User: The target is a universal stress protein from Actinomycetes, or possibly one domain of it.
Target sequence: MNKIIVGVDGSDGGRRALRWAIREAADTGVSVEAVTAWHWAGVQDMTVPVTGPDEQRTLAERGQSRDIAAIRAELDDAVPVTRVLVRGVPAEVLADAARGARLLVLGSHGHGRLHHAVLGSVAEECVRLAACPVVIVPVPHAKPFATSGEAIATTG
Starting design, a 69-residue minibinder: EFRRLVFDDEDDFELFLEFLERYRKRFGGVEPDYEEIEIGGKRYFSIELSSSDDDDDDEYVATFVFKIN

Co-folded model of the target and the binder:
Amino acid sequence: MNKIIVGVDGSDGGRRALRWAIREAADTGVSVEAVTAWHWAGVQDMTVPVTGPDEQRTLAERGQSRDIAAIRAELDDAVPVTRVLVRGVPAEVLADAARGARLLVLGSHGHGRLHHAVLGSVAEECVRLAACPVVIVPVPHAKPFATSGEAIATTG
Amino acid sequence: EFRRLVFDDEDDFELFLEFLERYRKRFGGVEPDYEEIEIGGKRYFSIELSSSDDDDDDEYVATFVFKIN
Repeated sequence: MNKIIVGVDGSDGGRRALRWAIREAADTGVSVEAVTAWHWAGVQDMTVPVTGPDEQRTLAERGQSRDIAAIRAELDDAVPVTRVLVRGVPAEVLADAARGARLLVLGSHGHGRLHHAVLGSVAEECVRLAACPVVIVPVPHAKPFATSGEAIATTG
Repeated sequence: EFRRLVFDDEDDFELFLEFLERYRKRFGGVEPDYEEIEIGGKRYFSIELSSSDDDDDDEYVATFVFKIN
């Protein structure tokens, strides 16, 4: 169990999670895998050839690479980050990637908001599916969002 | 202190202890806040760590979720 899996989806939450994971890896000497789930739902590849899986994957790859480069530069590039792109449902992709990992690290607001106040739907599914502990990295001390009743309401 | 938490998985317990010791060294008096929660019929420990010298909730660090089974 010598790796940390972190979900990176282009959101602020994904970037916070990546930052946390890199800091933890620097302290412990474990490796980091940044996992991005991308989706191609059969968007008219018969009738709209411009929209294909290669383009969707390329967009996801560019976003992931940009986030990794920015966060590593912020943190002195001491920790190598393996880049992983997988097509699929985010929670299933992340939980599967986390097999044998020490931690699965997620932001509190991956992509999309759901009606669950504390974890969000992707995080809740990851907690249920993953075989390793899950770490949720909150919105930082930007008060209007991080301290809203949403996070507290689901623990009460 | 958290050494009294009950974990089903010894590796998870050691992982949390090592993390807690590093955090205490970096932030001083870390006060963990935990509860048992249920998701989809399974039980978990949800452990919230804050790095606050004056108990300021704005310095929220991370929430760890461990399976209990």
The structures and the changes in binding discussed here are all computed, not measured. With the starting design as the template, I'm tempted to drop the variant L15G, R22H, Y44H, K67L from the panel. The first two substitutions are on the binder's helix 2, the others on strands 2 and 3. Would that mean missing a better binder?

Reply: No, drop it; predicted binding declines by a large margin. In the template, L15 packs on the target's R102 and L103, R22 forms a salt bridge with E24 and packs on T28, Y44 packs on V127, and K67's side chain hydrogen-bonds to the backbone of A130. With all four changed, the model finds no bound arrangement it can trust. One likely reason is that glycine has no side chain to pack and leucine cannot make K67's hydrogen bond, but the four shares can't be separated. The template is unchanged.

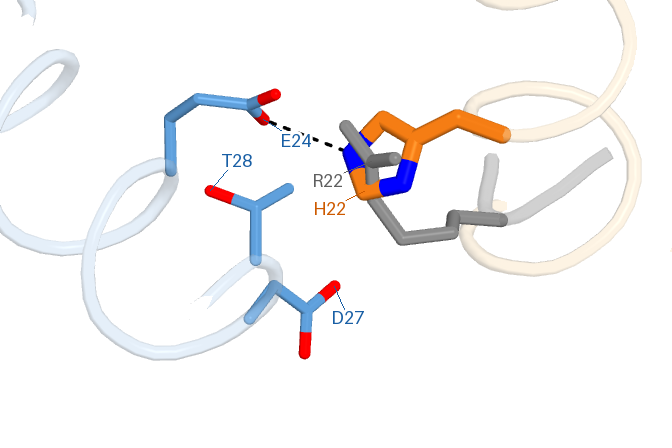
Close-up of R22H near the target's E24, D27 and T28, with the old side chain in gray, the new one in orange and target residues in blue. Only one of the repeated predictions is pictured each time, with dashes for its possible hydrogen bonds; the text follows the consensus of the predictions, so the two can differ.

User: In a hypothetical where the template acquires F64D, in the middle of strand 3, which direction would binding move?

Reply: Downward, most likely, and the predicted drop is large. F64 packs on the target's W20 and V135, an aromatic side chain against largely nonpolar neighbors. With D64 the modelled complex loses its definition. The probable cause is that a small, charged aspartate is poorly suited to a greasy contact. This is a single substitution, so the loss belongs to it. F64 stays.

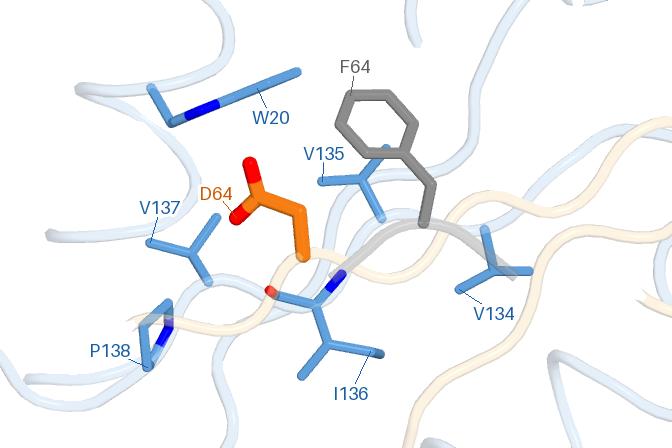
Close-up of F64D, the variant laid onto the template's pose, with the target's W20, V134, V135, I136, V137 and P138.

User: Suppose someone swapped in R26L, on helix 2, together with V65E, on strand 3. Would that be an upgrade for binding?

Reply: No, a downgrade, and a large one by prediction. R26 has a salt bridge with the target's D27, which leucine cannot make. V65 packs on V127, and its backbone pairs with the backbone of V134; glutamate puts a charge where a nonpolar side chain was. Neither new residue can be placed reliably against the target. Either loss could plausibly hurt, and the pair doesn't show which matters more. Both original residues remain.

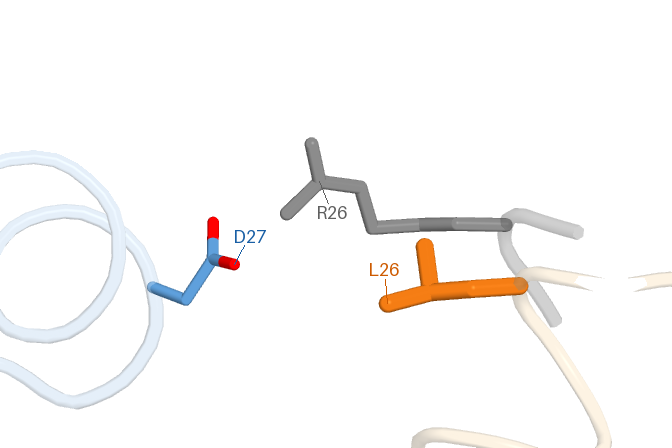
Close-up of R26L, the variant laid onto the template's pose, with the target's D27.

User: I'm curious, and would appreciate your insight, about whether F64M plus V65I, neighbors on strand 3, leaves the target bound more firmly than the template does.

Reply: Yes, more firmly, according to the prediction. M64 keeps the contact with the target's V135 and trades W20 for L103. I65 keeps V127 and the backbone pairing with V134, and adds L114. Elsewhere, K67 also reaches the backbone of R128, while Y23 loses its hydrogen bond to W20 and I39 its contact with V127. The gain probably reflects nonpolar side chains meeting nonpolar target residues, though the two substitutions aren't separated. Both are carried forward into the template.

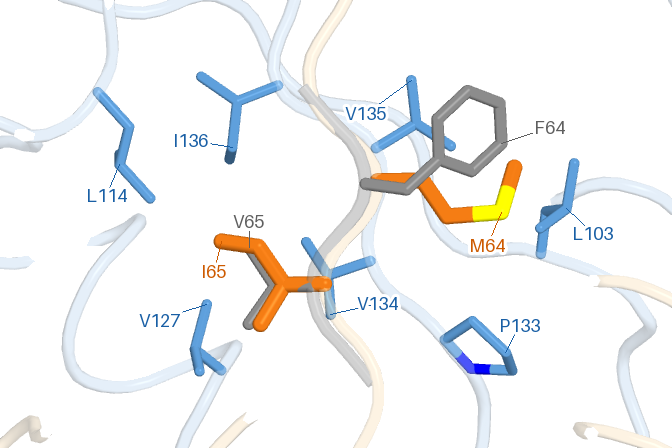
Close-up of V65I and F64M with the target's L103, L114, V127, P133, V134, V135 and I136.

User: Would Y44F, V61L, A62F and K67R together be considered an affinity-maturing change? Position 44 is on strand 2, 61 in the loop before strand 3, and 62 and 67 on strand 3.

Reply: Yes, it is predicted to mature affinity. F44 still packs on the target's V127. L61 moves from P138 to L114. F62 keeps alanine's contact with W20 and adds V135. R67 now hydrogen-bonds to the backbone of A131 instead of those of R128 and A130. I39 packs on V127 again and also on R128, whose backbone accepts a new partner in K42. The larger nonpolar surface at 62 is a reasonable contributor, but the set shares the credit. All four join the template.

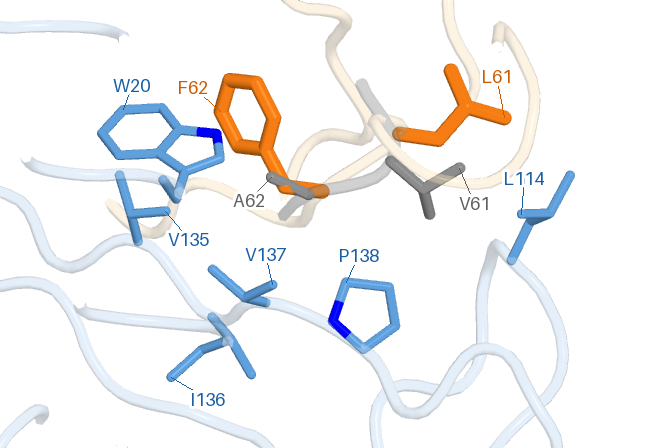
Close-up of A62F and V61L with the target's W20, L114, V135, I136, V137 and P138.

User: I'm tempted to drop E35D, D54S from the panel. One is on strand 1, the other in the acidic loop. Would that mean missing a better binder?

Reply: No, it is predicted to bind about the same. E35 only grazes the target's H115 and H116, and the shorter D35 loses even that. Position 54 has no lasting contact before or after. Little was at stake at either site, which fits the flat result. Neither substitution is kept.

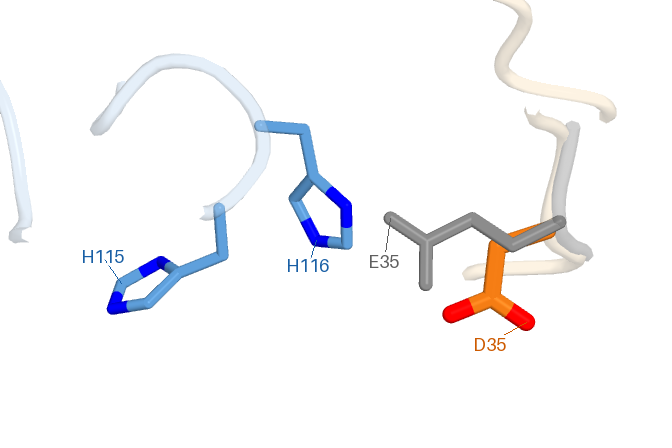
Close-up of E35D with the target's H115 and H116.

User: In a hypothetical where the template acquires V30L, in a loop, and F62A, on strand 3, which direction would binding move?

Reply: Downward, most likely, with a large predicted loss. A62 still packs on the target's W20 but no longer on V135. Position 30 doesn't touch the target with either residue. Alanine's smaller side chain offers less to pack, so F62A is the natural suspect, though V30L was not tested apart from it. The template keeps V30 and F62.

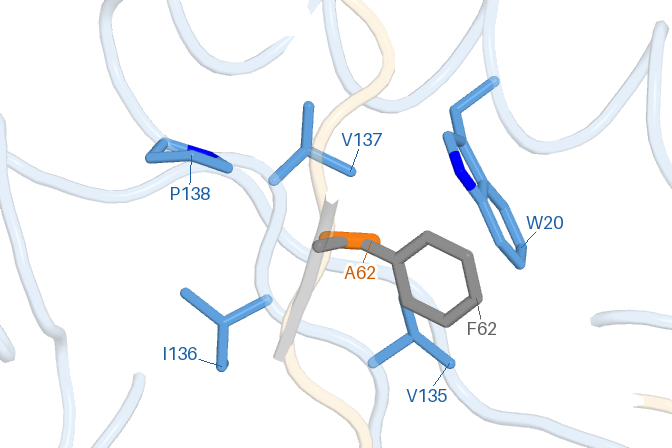
Close-up of F62A with the target's W20, V135, I136, V137 and P138.

User: Suppose someone swapped in Y60P, in the loop leading to strand 3. Would that be an upgrade for binding?

Reply: Yes, an upgrade, by prediction. Y60 hydrogen-bonds to the target's R23 and packs on it; P60 gives that up for a light touch on P138. Meanwhile the binder's F44 gains packing on R128. Those changes don't clearly explain the improvement, since a direct contact is lost, but the substitution was made alone and the effect is its own. P60 enters the template.

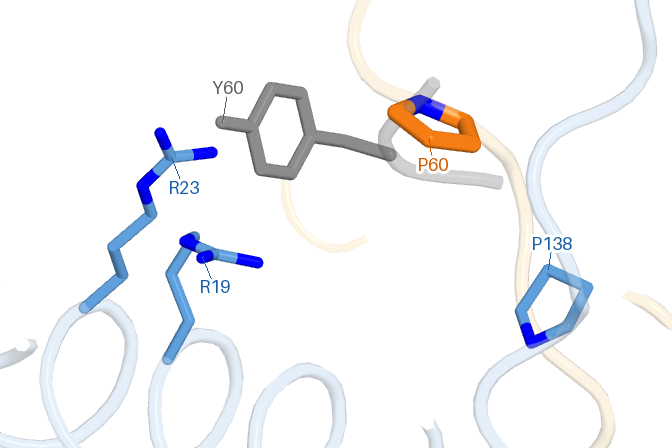
Close-up of Y60P with the target's R19, R23 and P138.

User: I'm curious whether F16L, F19V, D56G, F62P leaves the target bound more firmly than the template does. Positions 16 and 19 are on helix 2, 56 in the acidic loop and 62 on strand 3.

Reply: No, far less firmly, the prediction says. F19 packs on the target's W20 and E24, and V19 holds neither. P62 keeps W20 but swaps V135 for P138. Positions 16 and 56 have no steady contact either way. The whole pose shifts: L49 now packs on W20 and P60 on P138, while K42 leaves R128 and R22 comes near R102, a like charge. Losing aromatic surface at 19 and 62 may contribute, but the four can't be untangled here. None is kept.

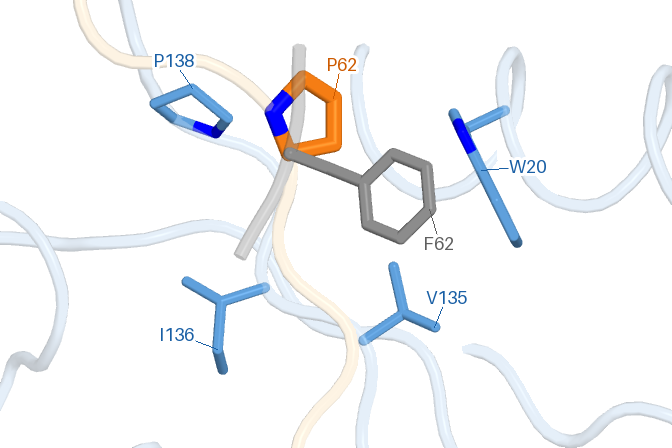
Close-up of F62P with the target's W20, V135, I136 and P138.

User: Would F19V alone be considered an affinity-maturing change?

Reply: No, it is predicted to erode affinity, and badly. F19 packs on the target's W20 and E24; V19 merely brushes E24. Y23 picks up a hydrogen bond to W20 and R22 packs on D27, but K42 loses its packing on R128 and M64 its contact with L103. Valine is smaller and not aromatic, so it probably cannot replace phenylalanine beside W20. F19 stays in the template.

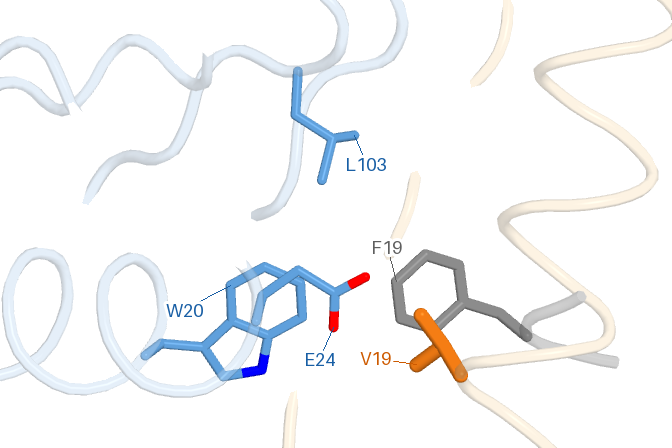
Close-up of F19V with the target's W20, E24 and L103.

User: I'm tempted to drop R26F, on helix 2, from the panel. Would that mean missing a better binder?

Reply: No, drop it; predicted binding declines sharply. In the current template R26 has no steady contact with the target, and F26 has none either. Farther away, K42 loses its packing on R128 and M64 its contact with L103, while P60 gains P138 and I65 gains L119. The contacts show that the interface rearranges, but not why a change at 26 would cause it. R26 is retained.

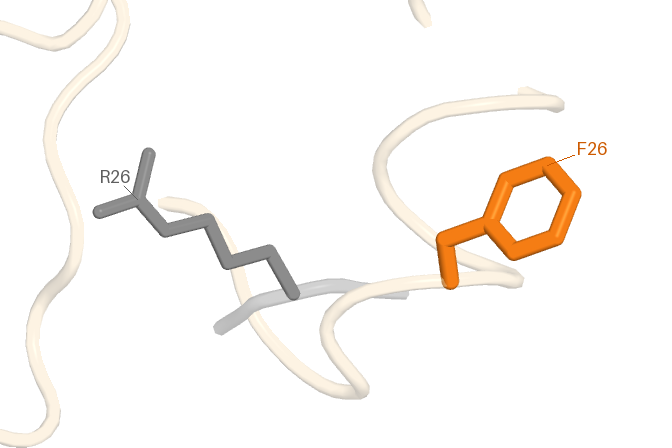
Close-up of R26F, the old binder laid onto the new pose, with no target residue near enough to be drawn.

User: In a hypothetical where the template acquires R26F again, now with E48T on strand 2, which direction would binding move?

Reply: Downward, most likely, and again by a large predicted margin. Neither position touches the target steadily before or after. K42 loses its packing on R128, and P60 gains P138. R26F alone gives a similarly large drop, so E48T does not appear to rescue it; what E48T does by itself remains unknown. Neither is kept.

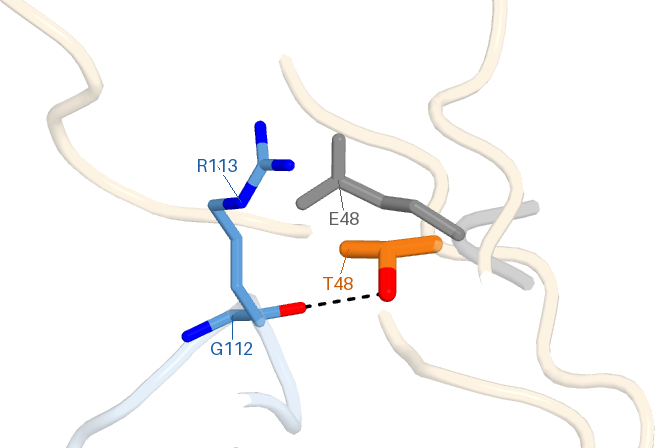
Close-up of E48T with the target's G112 and R113.

User: Suppose someone swapped in D8A, in the loop before helix 2, along with R26F. Would that be an upgrade for binding?

Reply: No, a downgrade, with a large predicted loss. Positions 8 and 26 both lack steady target contacts throughout. F44 loses its packing on R128, R22 comes close to the like-charged R102, and E59 packs on P140. D8A evidently doesn't offset the cost seen with R26F alone, and the contacts don't reveal the cause. The template stands.

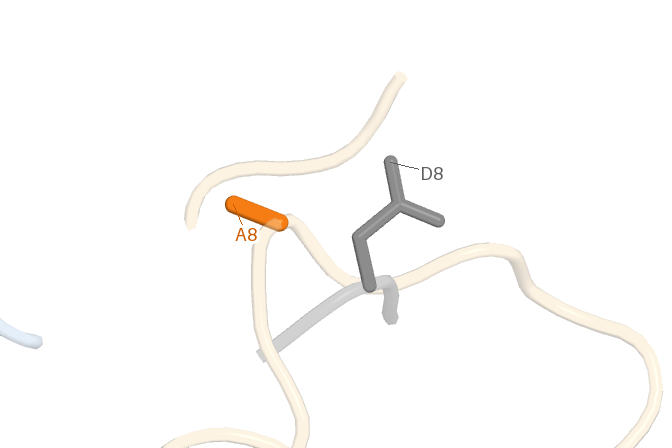
Close-up of D8A, with no target residue near enough to be drawn.

User: I'm curious whether P32V, I39V, K42E, F62V leaves the target bound more firmly than the template does. Position 32 is in a loop, and the rest are on strands 1, 2 and 3.

Reply: No, much less firmly, as modelled. K42 hydrogen-bonds to the backbone of the target's R128 and packs on that residue, despite their like charges; E42 hardly meets it. V39 keeps E124 but exchanges V127 for R128. V62 still packs on W20 and V135, and position 32 makes no contact. D12, L15 and F44 also lose packing on P133, R102 and R128 respectively. Losing K42's hydrogen bond is one plausible cost among several. All four are set aside.

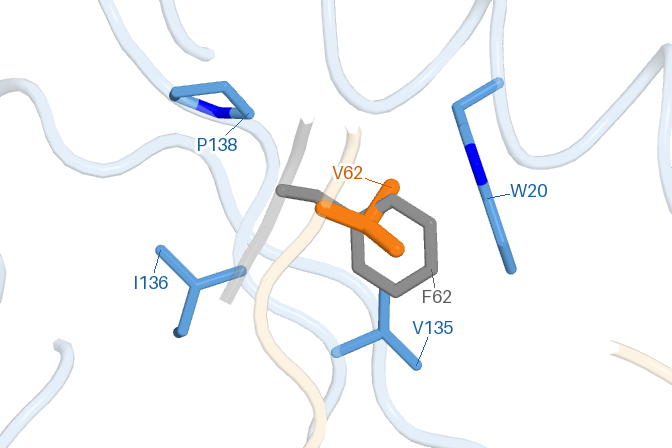
Close-up of F62V with the target's W20, V135, I136 and P138.

User: Would K42P, on strand 2, be considered an affinity-maturing change?

Reply: No, it is predicted to erode affinity, by a large amount. K42's hydrogen bond to the backbone of R128 and its packing there both vanish, and P42 has no steady target contact. D12 also loses P133, while R26 regains a salt bridge with D27. Proline's side chain cannot form the hydrogen bond lysine made, which probably accounts for part of the loss. As a lone substitution, it marks K42 as important. Lysine stays.

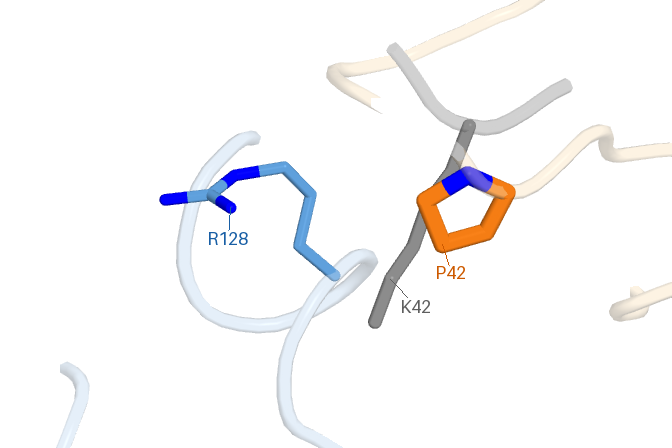
Close-up of K42P with the target's R128.

User: I'm tempted to drop F19T, I39A, F44L, F62M from the panel. They span helix 2 and all three strands. Would that mean missing a better binder?

Reply: No, drop it; predicted binding falls a long way. T19 gives up W20 and only skims E24. A39 loses E124 and V127, keeping a faint touch on R128. L44 retains V127 but not R128, while M62 keeps both W20 and V135. The pose shifts, and M64 leaves L103. Small T19 and A39 probably leave too little nonpolar surface, though the four effects are mixed. The template is unchanged.

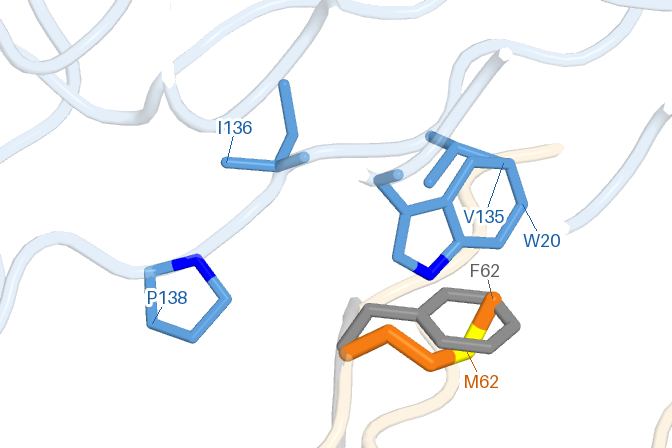
Close-up of F62M with the target's W20, V135, I136 and P138.

User: In a hypothetical where the template acquires G40A, F44S, L61Q, F62M, which direction would binding move? Positions 40 and 61 are in loops, 44 and 62 on strands 2 and 3.

Reply: Downward, most likely, and steeply, by prediction. F44 packs on the target's V127 and R128, and F62 on W20 and V135; G40 and L61 make only slight contact with R128 and P138. After the change no dependable placement emerges for any of them. Small, polar serine is a poor match for V127, a likely but unisolated part of the problem. None is carried forward.

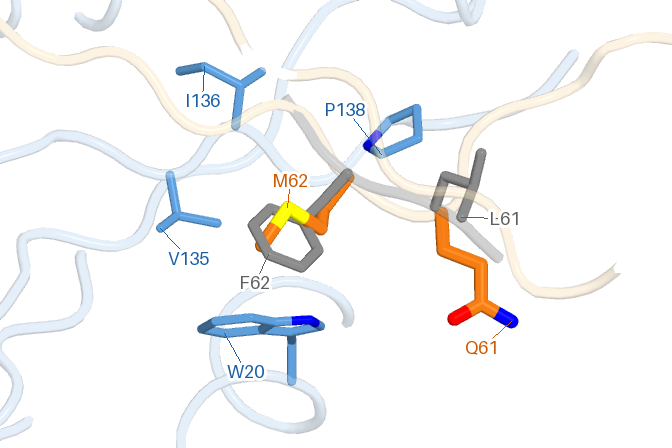
Close-up of F62M and L61Q with the target's W20, V135, I136 and P138.

User: Suppose someone swapped in D12E, I39L, D56L, F66L. Would that be an upgrade for binding? Position 12 is on helix 2, 39 on strand 1, 56 in the acidic loop and 66 on strand 3.

Reply: No, a downgrade, and a large one in the prediction. L39 keeps E124 and V127 and adds R128, and L66 still packs on P133. But E12 loses D12's packing on P133, and in the shifted pose L15 drops R102, L103 and P133. Position 56 stays clear of the target. The loss seems to follow the helix's displacement, but which substitution causes that is unclear. The template keeps its residues.

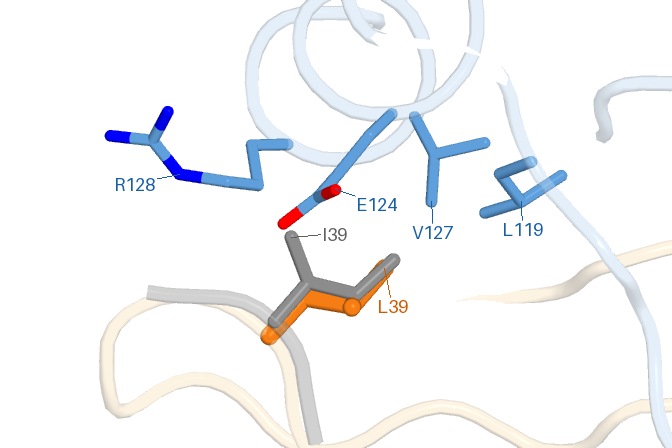
Close-up of I39L with the target's L119, E124, V127 and R128.

User: I'm curious whether I39M, K42I, L61A, F62Y leaves the target bound more firmly than the template does. These lie on strand 1, strand 2, the loop before strand 3, and strand 3.

Reply: No, less firmly, by a plain predicted margin. M39 keeps E124 and V127 and adds R128. Y62 keeps W20 and V135, and A61 grazes P138 as leucine did. The clear loss is at 42, where isoleucine barely meets R128 and has no side-chain hydrogen bond to offer its backbone. That is the likeliest culprit, though not an isolated one. None of the four is kept.

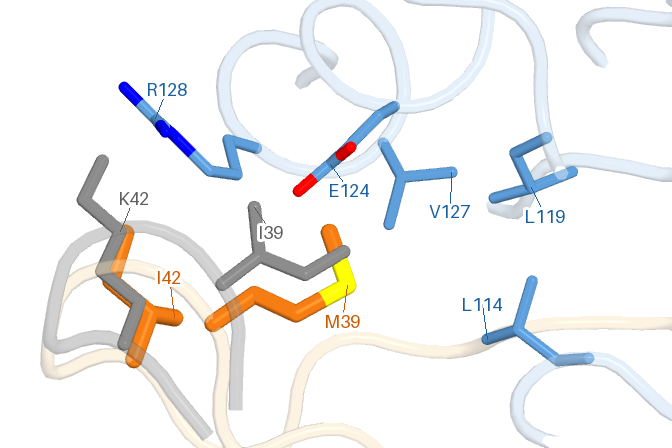
Close-up of I39M and K42I with the target's L114, L119, E124, V127 and R128.

User: Which design stands as the overall best?

Reply: The template that gained Y60P. Relative to the start it carries Y44F, Y60P, V61L, A62F, F64M, V65I and K67R, and its predicted binding is far better.
Final design: EFRRLVFDDEDDFELFLEFLERYRKRFGGVEPDYEEIEIGGKRFFSIELSSSDDDDDDEPLFTMIFRIN

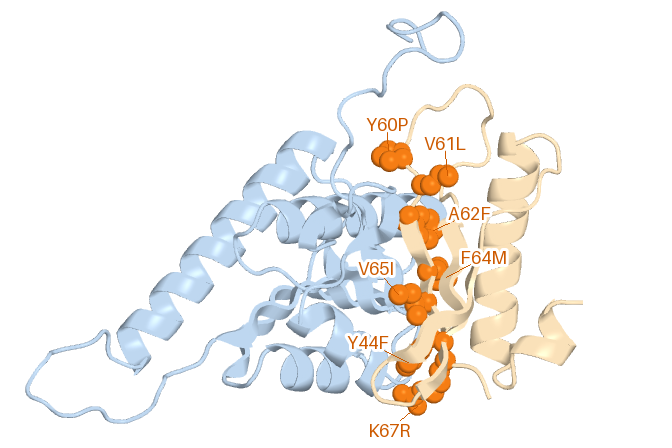
The whole final complex, target in pale blue and binder in pale orange, with side chains that differ from the start shown as orange spheres.

User: So what does this target want from a binder?

Reply: The predictions favor a helix and a sheet that share the work. On helix 2, keep F19 aromatic against W20 and E24: valine alone is costly, and threonine fares no better in a group. L15 packs on R102, L103 and P133, while E18 and R22 pair with the opposite charges of R102 and E24. Keep R26 too, since R26F alone is costly for reasons the contacts don't show.

On strand 3, nonpolar side chains suit 62, 64 and 65, facing W20, L103, V127 and V135. Avoid acidic residues there: F64D fails alone, and V65E fails alongside R26L. Phenylalanine is the safest choice at 62, but its replacements were only tried in company. T63 and I65 also pair through their backbones with I136 and V134.

On strand 2, K42 should keep its hydrogen bond to the backbone of R128; proline alone is costly, and glutamate and isoleucine appear only in weaker groups. F44 suits V127 and R128, with serine, leucine and histidine seen only in losing sets. I39 is a sensible default, but its alternatives are unresolved. Proline at 60 helps by itself. At the edge, E35D and D54S together change little, but distance from the target doesn't guarantee freedom, as R26 shows.